Shaping an antibody against prophage pi2 protein 38

A loop isoleucine on prophage pi2 protein 38 sits where the heavy and light chains of a designed antibody Fv meet, touching both. Nearby lie a glutamate-rich helix, a strand and a proline-rich loop.

Target: MKLVEFAELLTETGLIIQYHSFKKGQAPNPPYVVYTAGRPVVQLGDNQQEFKVDTVIVELVTDKKELALEEKLENLLNQSKFFFEKEDETYIDSEELFVVTYSVYLY

Starting design: VH: QVQLVQSGAEVKKPGSSVKVSCKASGYTSTNSAIHWVRQAPGQGLEWIGVISPEYGSTAYNQKFKGRATITADKSTSTAYMELSSLRSEDTAVYYCARRGDRDDGYYITFGVWGQGTLVTVSS VL: QIQLTQSPSSLSASVGDRVTITCSASSSVLGLYWYQQKPGKAPKAWIYKASNLESGVPSRFSGSGSGTDYTLTISSLQPEDFATYYCQQFSSYPLTFGGGTKVEIK

Folding the sequences together gives this model.
């Protein structure tokens, strides 16, 4: 699956979605999603051949803790049968923002 | 089928404000983001900004930040774009647009457009 | 922001001609989208993700490209293809359109 097709999936959330990051002063007011190409992961196939799995780093940005919204995004990924890992949650004090990060594997 | 119906044409004086409405009707996914795009006479298309009606978040083209305000009312399925401190250069057709729907997957293209609202700014 | 440069800005061609319109992005985009607009009408989605035709678009239209360089081609121009064509990116805000290519039939 290509990154552009994954971006189309994210539009089902109804959230504002941006590739990479917003420039200073251009970020939307929360909530919104940022996604970027992650570092590919090298795996061994059944025949011992190495192959790369592309990854996407997804950041859900909110101005308050929003468990229902996290669940909505996670349900979308599950229903679309993407393997993903929920990473750490970060609070950015200077911006007063919560950032929940997901690593999604594009098999 | 989703339709976007916009408010009627307006004539405004320089320095005033205009507020254009965009109502979604028909069978629809009510969660889709609503974008605003304008087109000056004989010119190309220019993106103004976007609202997520479900969550209320907005983003603006920096060119319009400070003058454009995009809002939505979920209860009436209506989005609004207000442009203040109008100048003659703001004379344009203003469109609302959203993603289209597909039977076989996801769809990001502006597949549904309002009919457009002509805003004329003249003394 | 990502600038999209369309070329040519206008062209005039005969029925049956092959027409190619280019769209060049100032930086790589994930996909490119094309719209057809006829005078007095809202734009219509025409080609999505660089190469996929919208429903009802005649097969004489095709799109190609990746990264920064994209094309829309009409293999055999017809009178009903008179319109302005815009490219558009949805990778990075602000969303941007090309300047348009006006196609006129001789």
């Amino acid at each position: 699956m290509k990154l552009v097709e994954f971006a189309e999936l994210l539009t089902e959330t109804g959230l504002i979605i941006q590739y990479h990051s917003f420039k200073k002063g251009q970020a939307p007011n929360p909530p919104y999603v940022v996604y970027t190409a992650g570092r590919p992961v090298v795996q061994l196939g059944d025949n011992q051949q190495e192959f790369k799995v592309d990854t996407v780093i997804v950041e859900l940005v909110t101005d308050k803790k929003e468990l229902a919204l996290e669940e909505k995004l996670e349900n979308l990924l599950n229903q679309s049968k993407f393997f993903f890992e929920k990473e750490d949650e970060t609070y950015i004090d200077s911006e007063e923002l919560f950032v929940v990060t997901y690593s999604v594997y594009l098999y | 089928q989703v339709q976007l119906v916009q408010s009627g044409a307006e004539v405004k004086k320089p320095g005033s404000s205009v507020k254009v409405s965009c109502k979604a009707s028909g069978y629809t996914s009510t969660n889709s983001a609503i974008h605003w795009v304008r087109q000056a006479p004989g010119q190309g298309l220019e993106w103004i900004g976007v609202i997520s009606p479900e969550y209320g978040s907005t983003a603006y083209n920096q060119k319009f930040k400070g003058r454009a305000t995009i809002t939505a009312d979920k209860s009436t399925s209506t989005a609004y774009m207000e442009l203040s401190s109008l100048r003659s250069e703001d004379t344009a057709v203003y469109y609302c647009a959203r993603r289209g729907d597909r039977d076989d997957g996801y769809y990001i293209t502006f597949g549904v457009w309002g009919q457009g609202t002509l805003v004329t700014v003249s003394s | 922001q990502i600038q999209l440069t369309q070329s040519p800005s206008s062209l005039s061609a005969s029925v049956g001609d092959r027409v190619t319109i280019t769209c060049s992005a100032s930086s790589s985009v994930l996909g490119l989208y094309w719209y057809q607009q006829k005078p007095g009408k809202a734009p219509k989605a025409w080609i999505y993700k660089a190469s996929n035709l919208e429903s009802g678009v005649p097969s004489r239209f095709s799109g190609s490209g990746s990264g920064t360089d994209y094309t829309l081609t009409i293999s055999s121009l017809q009178p009903e293809d008179f319109a302005t064509y815009y490219c558009q990116q949805f990778s990075s805000y602000p969303l941007t359109f090309g300047g348009g290519t006006k196609v006129e039939i001789k």

All structures and outcomes here are computed predictions, not laboratory measurements. Numbering is sequential along each chain. Binder residues are marked heavy or light, and unmarked residues belong to the target.

Trial 1 makes heavy Ser57Asp and light Ser92Leu. The heavy serine rests against Asn29 and hydrogen-bonds to the Pro31 backbone, while the light serine bonds to Gln18. This binder is predicted to underperform the starting design by far. No reliable pose emerges, so the cause is uncertain.

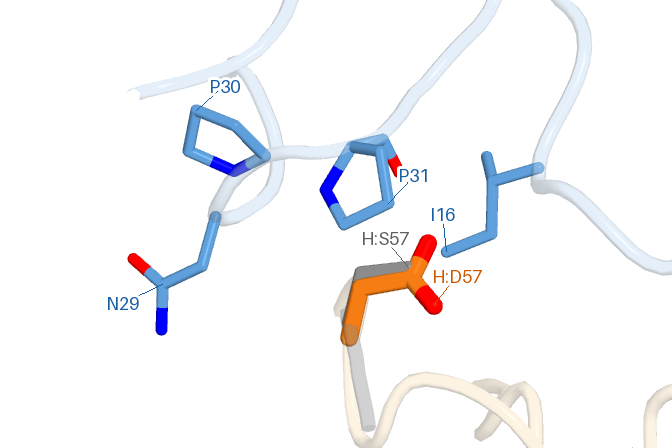
Heavy Ser57Asp near Asn29 and Pro31, with the old side chain gray, the new one orange and target residues blue. These views use one predicted model apiece and draw its polar contacts as dashes; the description keeps to bonds found in a majority of the models.

Trial 2 combines heavy Ile108Thr, at a residue packed against Glu8 and Thr11, with light Tyr33Val, at one grazing Val4 and Glu8. The result is modelled as a looser binder. Threonine keeps only Glu8, valine has no steady partner, and heavy Arg99 loses its salt bridge to Glu12. The smaller side chains probably cover the helix less well.

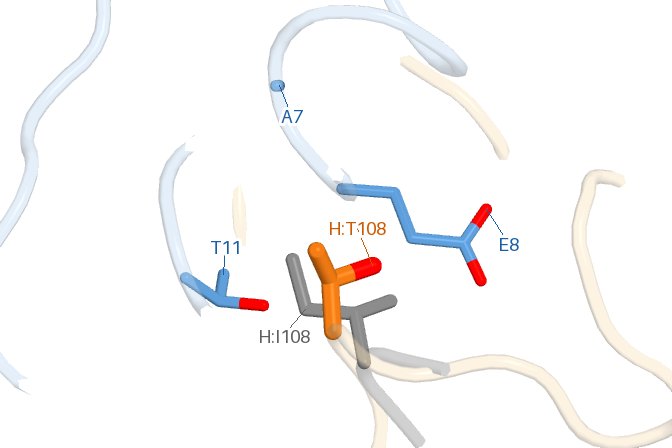
Heavy Ile108Thr near Glu8 and Thr11.

Trial 3 pairs heavy Ser57Asp, beside Asn29 and Pro31, with heavy Arg102Glu, where arginine brushes Glu8. Predicted binding is greatly diminished, with no dependable pose. Aspartate, shared with trial 1, is a suspect because it brings charge and cannot donate a hydrogen bond to a backbone carbonyl.

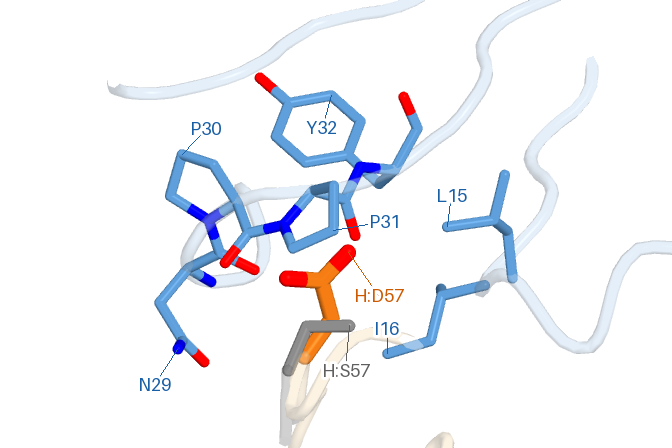
Heavy Ser57Asp, laid onto the earlier pose, near Asn29 and Pro31.

Trial 4, still from the start, makes heavy Ser57Gly beside Pro31, light Ser91Phe and light Tyr93Met. The old light residues bond through their backbones to Tyr19 and Gln18 respectively, and the tyrosine covers Ile16, Gln18 and Phe22. This binder is predicted to outperform the start and becomes the best design so far. The backbone bonds survive, methionine retains Ile16 and Gln18, glycine skims the loop, and heavy Tyr55 gains packing against Lys72. No single mutation can be credited.

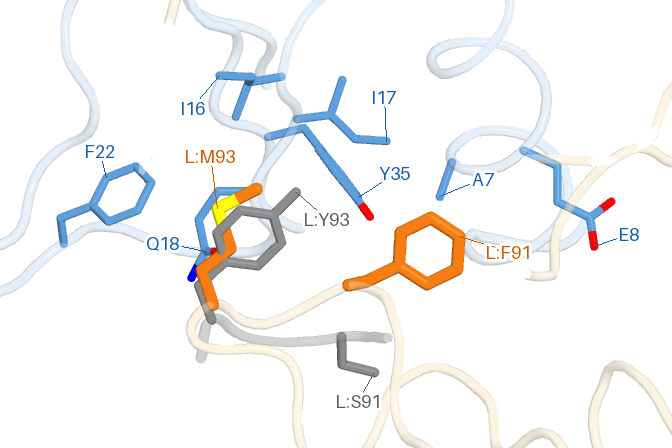
Light Tyr93Met and light Ser91Phe near Ile16, Gln18 and Phe22.

Trial 5 introduces heavy Ser32Gln, heavy Ser52Gln and heavy Gly56Trp. The original residues respectively graze Gly14, bond to its backbone and brush Pro30. The computed result is a far looser binder. No trustworthy pose is found, perhaps because the combined bulk crowds the target's loops.

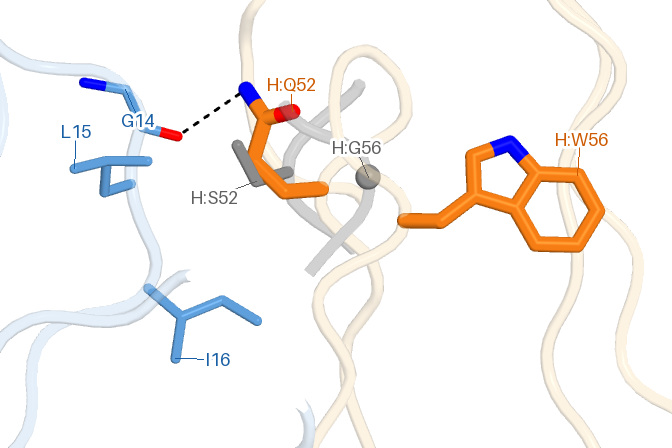
Heavy Ser52Gln and heavy Gly56Trp near Gly14, Leu15 and Ile16.

Trial 6 makes heavy Gly57Ser and light Ser92Pro, at residues lightly touching the proline-rich loop and Gln18. Binding appears diminished in the prediction. Serine recovers its bond to Pro31, while proline only skims Gln18 and Tyr19. Proline may constrain a segment whose neighboring backbone groups bond to the target's strand.

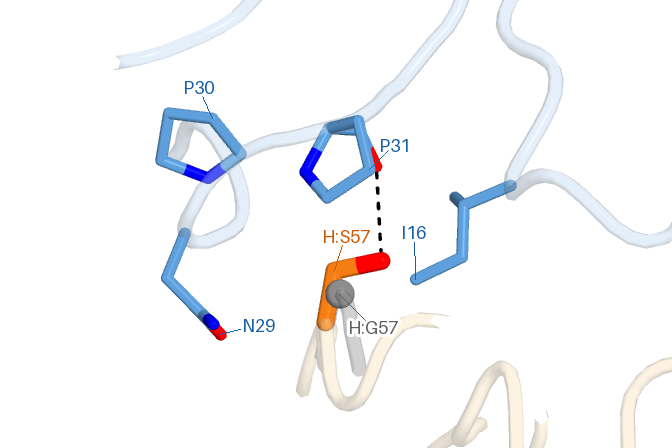
Heavy Gly57Ser near Asn29, Pro30 and Pro31.

Trial 7 combines heavy Tyr55Met, heavy Gly56Asn and light Met93Leu. The tyrosine lies against Leu15, Pro31, Leu69 and Lys72, the glycine near Pro30, and the methionine on Ile16 and Gln18. This binder is expected to fall far below the best design so far. Without a reliable pose, loss of the broad aromatic contact is only a plausible explanation.

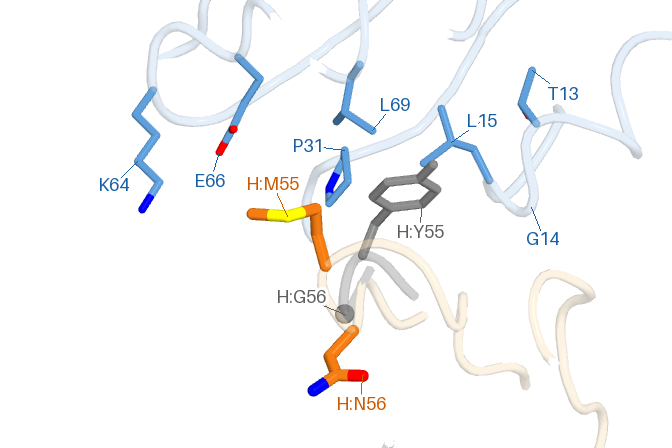
Heavy Tyr55Met and heavy Gly56Asn near Leu15, Pro31 and Leu69.

Trial 8 makes heavy Ser52Glu, at the serine bonded to Gly14, and heavy Tyr107Phe, at a ring resting on Glu12. The result is modelled as about equally tight and is not kept. Glutamate now lies against Leu15 and phenylalanine against Glu8, possibly offsetting packing lost by heavy Tyr55 and light Lys49.

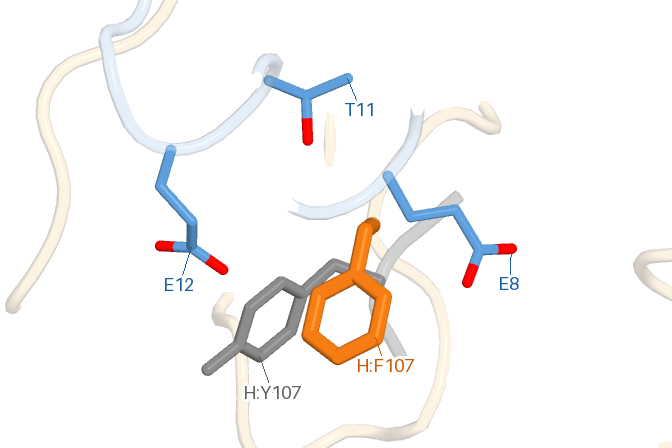
Heavy Tyr107Phe near Glu8 and Glu12.

Trial 9 introduces heavy Ser52Arg and heavy Ala59Asn, whose original residues contact Gly14 and Pro28. Predicted binding drops sharply. The antibody takes a different pose, with arginine forming a salt bridge to Glu12 and asparagine bonding to the Leu15 backbone. These attractive contacts apparently cannot repay the loss of the original fit.

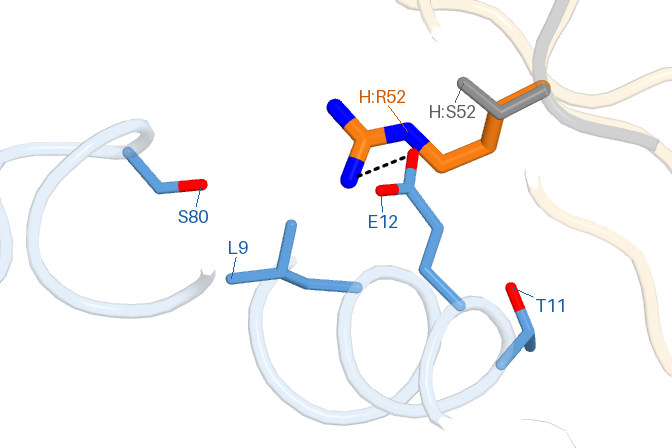
Heavy Ser52Arg near Thr11 and Glu12, with the old binder laid onto the new pose.

Trial 10 makes heavy Val50Met, heavy Arg99Gln and heavy Tyr107His. Valine covers Ile16, arginine grazes Thr11 and Glu12, and tyrosine rests on Glu12. This binder is predicted to underperform the best design so far. Methionine retains Ile16, but glutamine and histidine only brush the helix, and light Lys49 loses a salt bridge to Glu5. Poorer helix contact may be responsible.

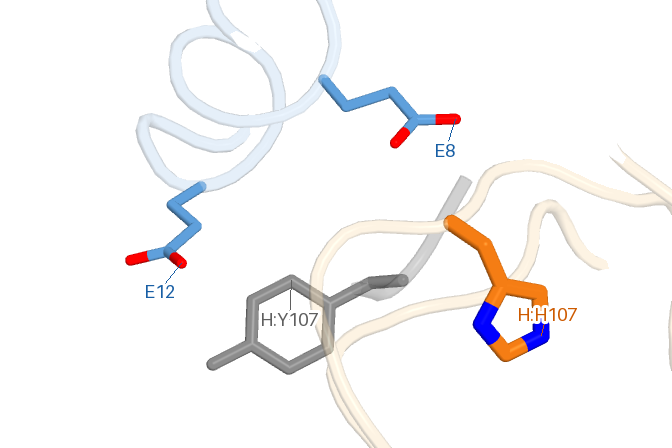
Heavy Tyr107His near Glu8 and Glu12.

Trial 11 pairs heavy Ala33Asn with light Ser92Thr, at residues that just reach Gly14 and Gln18. The result is modelled as a tighter binder, and both mutations carry forward. Asparagine hydrogen-bonds to the Leu15 backbone, threonine grazes Tyr19, and heavy Arg99 regains its Glu12 salt bridge. An amide probably suits this exposed backbone, though its effect is not isolated.

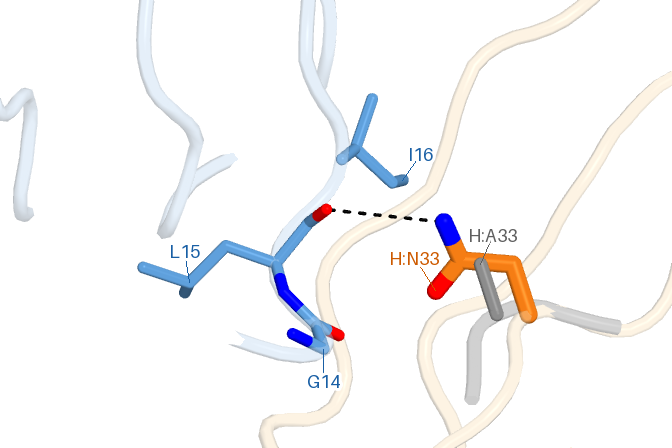
Heavy Ala33Asn near Gly14 and Leu15.

Trial 12 makes heavy Ala59Met and light Phe91Asn. Alanine sits against Pro28, while phenylalanine skims Gln18, Tyr19 and Tyr35. Computed binding is diminished. Methionine reaches Phe22 as well as Pro28, whereas asparagine only brushes Tyr19. Losing the ring may outweigh the added packing.

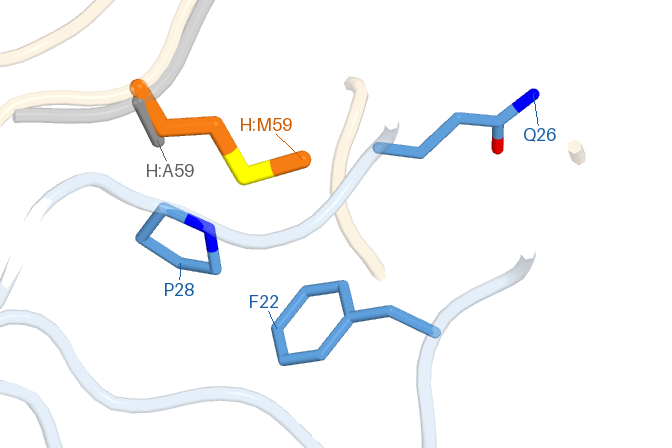
Heavy Ala59Met near Phe22 and Pro28.

Trial 13 introduces light Gly31Ser and light Phe90Pro, where neither original residue steadily touches the target. This binder is predicted to outperform the best design so far and replaces it. Serine grazes Val4 and proline has no steady contact, yet heavy Gln62, heavy Tyr106 and heavy Tyr107 gain contacts with Gln26, Glu12 and Thr11 respectively. The benefit is probably indirect, through loop shape or chain positioning.

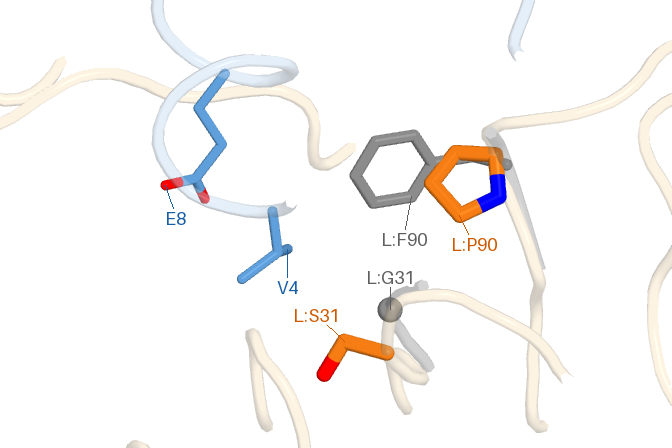
Light Gly31Ser and light Phe90Pro, with Val4 and Glu8.

Trial 14 makes heavy Tyr55Leu, heavy Gly56Tyr and light Phe91Tyr. The old tyrosine covers the patch around Leu15 and Leu69, glycine brushes Pro30, and phenylalanine meets Val4, Ala7 and the Tyr19 backbone. The result is modelled as a far looser binder. Light Tyr91 keeps the backbone bond, but neither new heavy residue holds a steady contact. Leaving the patch uncovered is a likely cost.

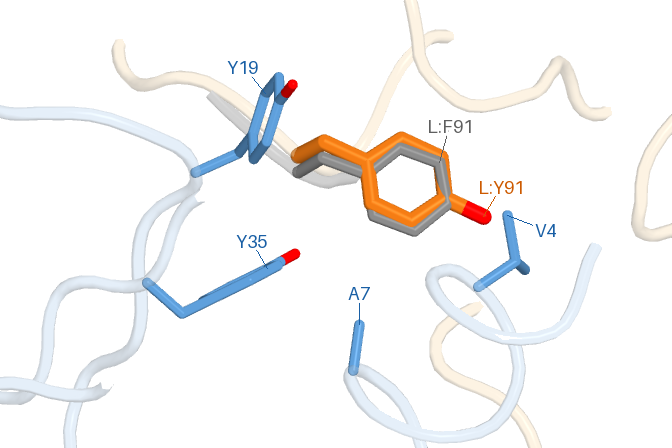
Light Phe91Tyr near Val4, Ala7 and Tyr19.

Trial 15 combines heavy Asn33Ser, heavy Tyr55Asp and heavy Thr58Asp. The originals respectively bond to Leu15, cover that same patch and bond to Asn29. Predicted binding is greatly diminished. The pose shifts, with serine meeting Glu12, heavy Asp55 forming a salt bridge to Lys72 and heavy Asp58 bonding to Gly14. A charge pair seems a poor substitute for broad packing.

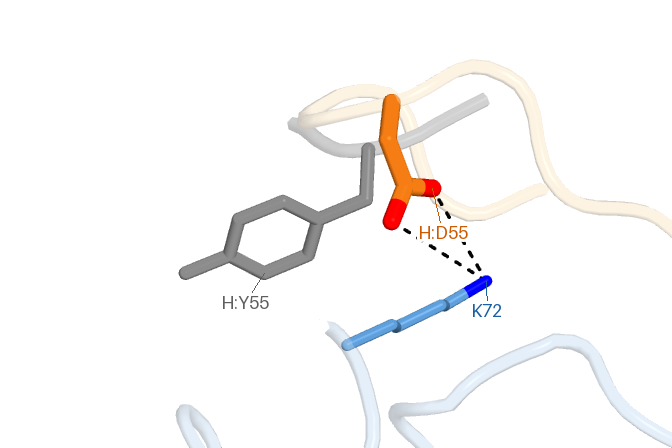
Heavy Tyr55Asp near Lys72, with the old binder laid onto the new pose.

Trial 16 makes heavy Asn33Gln, at the amide bonded to Leu15, and heavy Gly57Ser, beside the proline-rich loop. This binder is expected to roughly match the best design so far, which stays. Glutamine bonds to the Gly14 and Leu15 backbones and serine merely skims the loop, while the Glu12 salt bridge and Pro28 packing disappear. Gains and losses may cancel.

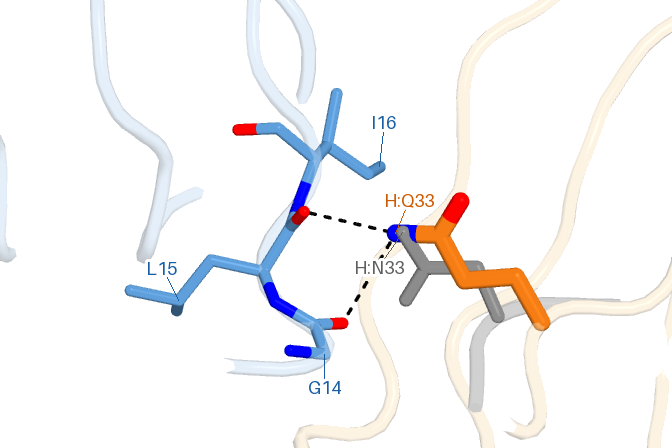
Heavy Asn33Gln near Gly14 and Leu15.

Trial 17 pairs heavy Arg99Thr with heavy Ile108Arg. The old arginine engages Thr11 and Glu12, and isoleucine covers Glu8 and Thr11. The result is modelled as about equally tight and is not kept. Threonine has no steady contact, but the new arginine meets Thr11 and Ile17, and heavy Arg102 takes over the Glu12 salt bridge. Arginines here can apparently trade roles.

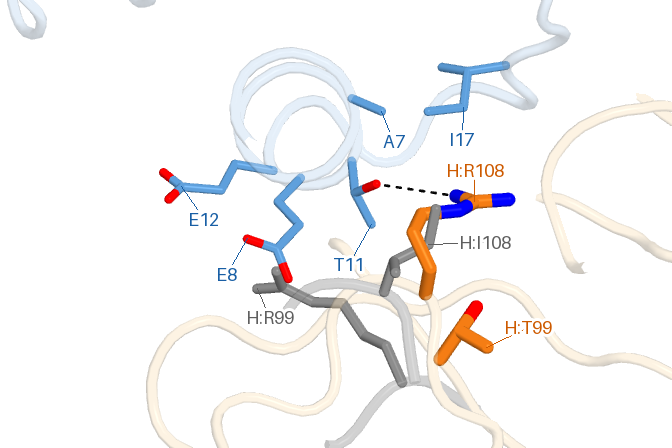
Heavy Ile108Arg and heavy Arg99Thr near Thr11, Glu12 and Ile17.

Trial 18 makes the reversions heavy Gly57Ser and light Met93Tyr, where glycine skims the proline-rich loop and methionine contacts Ile16, Gln18 and Phe22. Predicted binding appears essentially unaffected, and neither is kept. Serine bonds to Pro31 again and tyrosine reproduces methionine's contacts, suggesting some freedom at both positions.

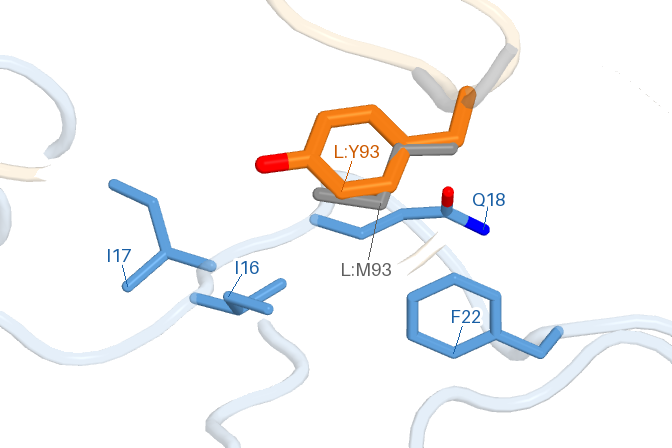
Light Met93Tyr near Ile16, Gln18 and Phe22.

The overall best is the trial 13 design, predicted to bind far better than the start, with a confidently modelled interface. Its heavy chain carries Ala33Asn and Ser57Gly, and its light chain Gly31Ser, Phe90Pro, Ser91Phe, Ser92Thr and Tyr93Met.

Final design: VH: QVQLVQSGAEVKKPGSSVKVSCKASGYTSTNSNIHWVRQAPGQGLEWIGVISPEYGGTAYNQKFKGRATITADKSTSTAYMELSSLRSEDTAVYYCARRGDRDDGYYITFGVWGQGTLVTVSS VL: QIQLTQSPSSLSASVGDRVTITCSASSSVLSLYWYQQKPGKAPKAWIYKASNLESGVPSRFSGSGSGTDYTLTISSLQPEDFATYYCQQPFTMPLTFGGGTKVEIK

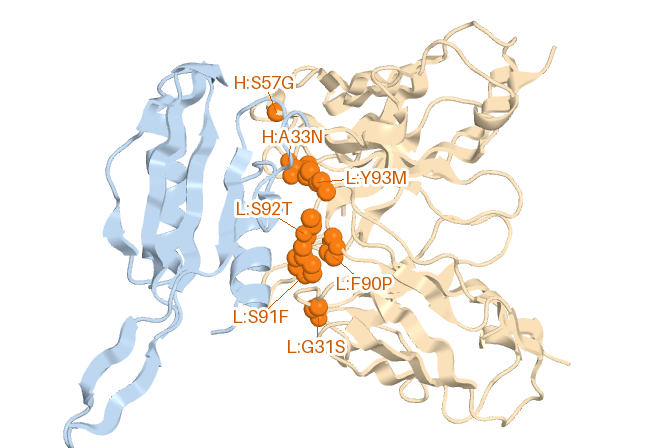
The final complex, with the target pale blue, the binder pale orange and side chains that differ from the start as orange spheres.

Along the target's loops, the predictions favor tyrosine at heavy 55 over Leu15 and Pro31, an amide at heavy 33 for the Leu15 backbone, and heavy Thr58 bonded to Asn29. Ile16 suits nonpolar cover from heavy Val50 and methionine or tyrosine at light 93. The acidic helix suits packing from heavy Tyr106 and heavy 108, with positive charge from light Lys49 and a nearby heavy-chain arginine. Light Leu30 and light Phe91 cover Val4, while light 91 to 93 hydrogen-bond to the strand.

The predictions disfavor designs that replace heavy Tyr55, enlarge heavy Gly56, or put arginine at heavy 52, aspartate at heavy 57 or proline at light 92, although each was tested only alongside other mutations. Above all, they favor added contacts that preserve the existing pose.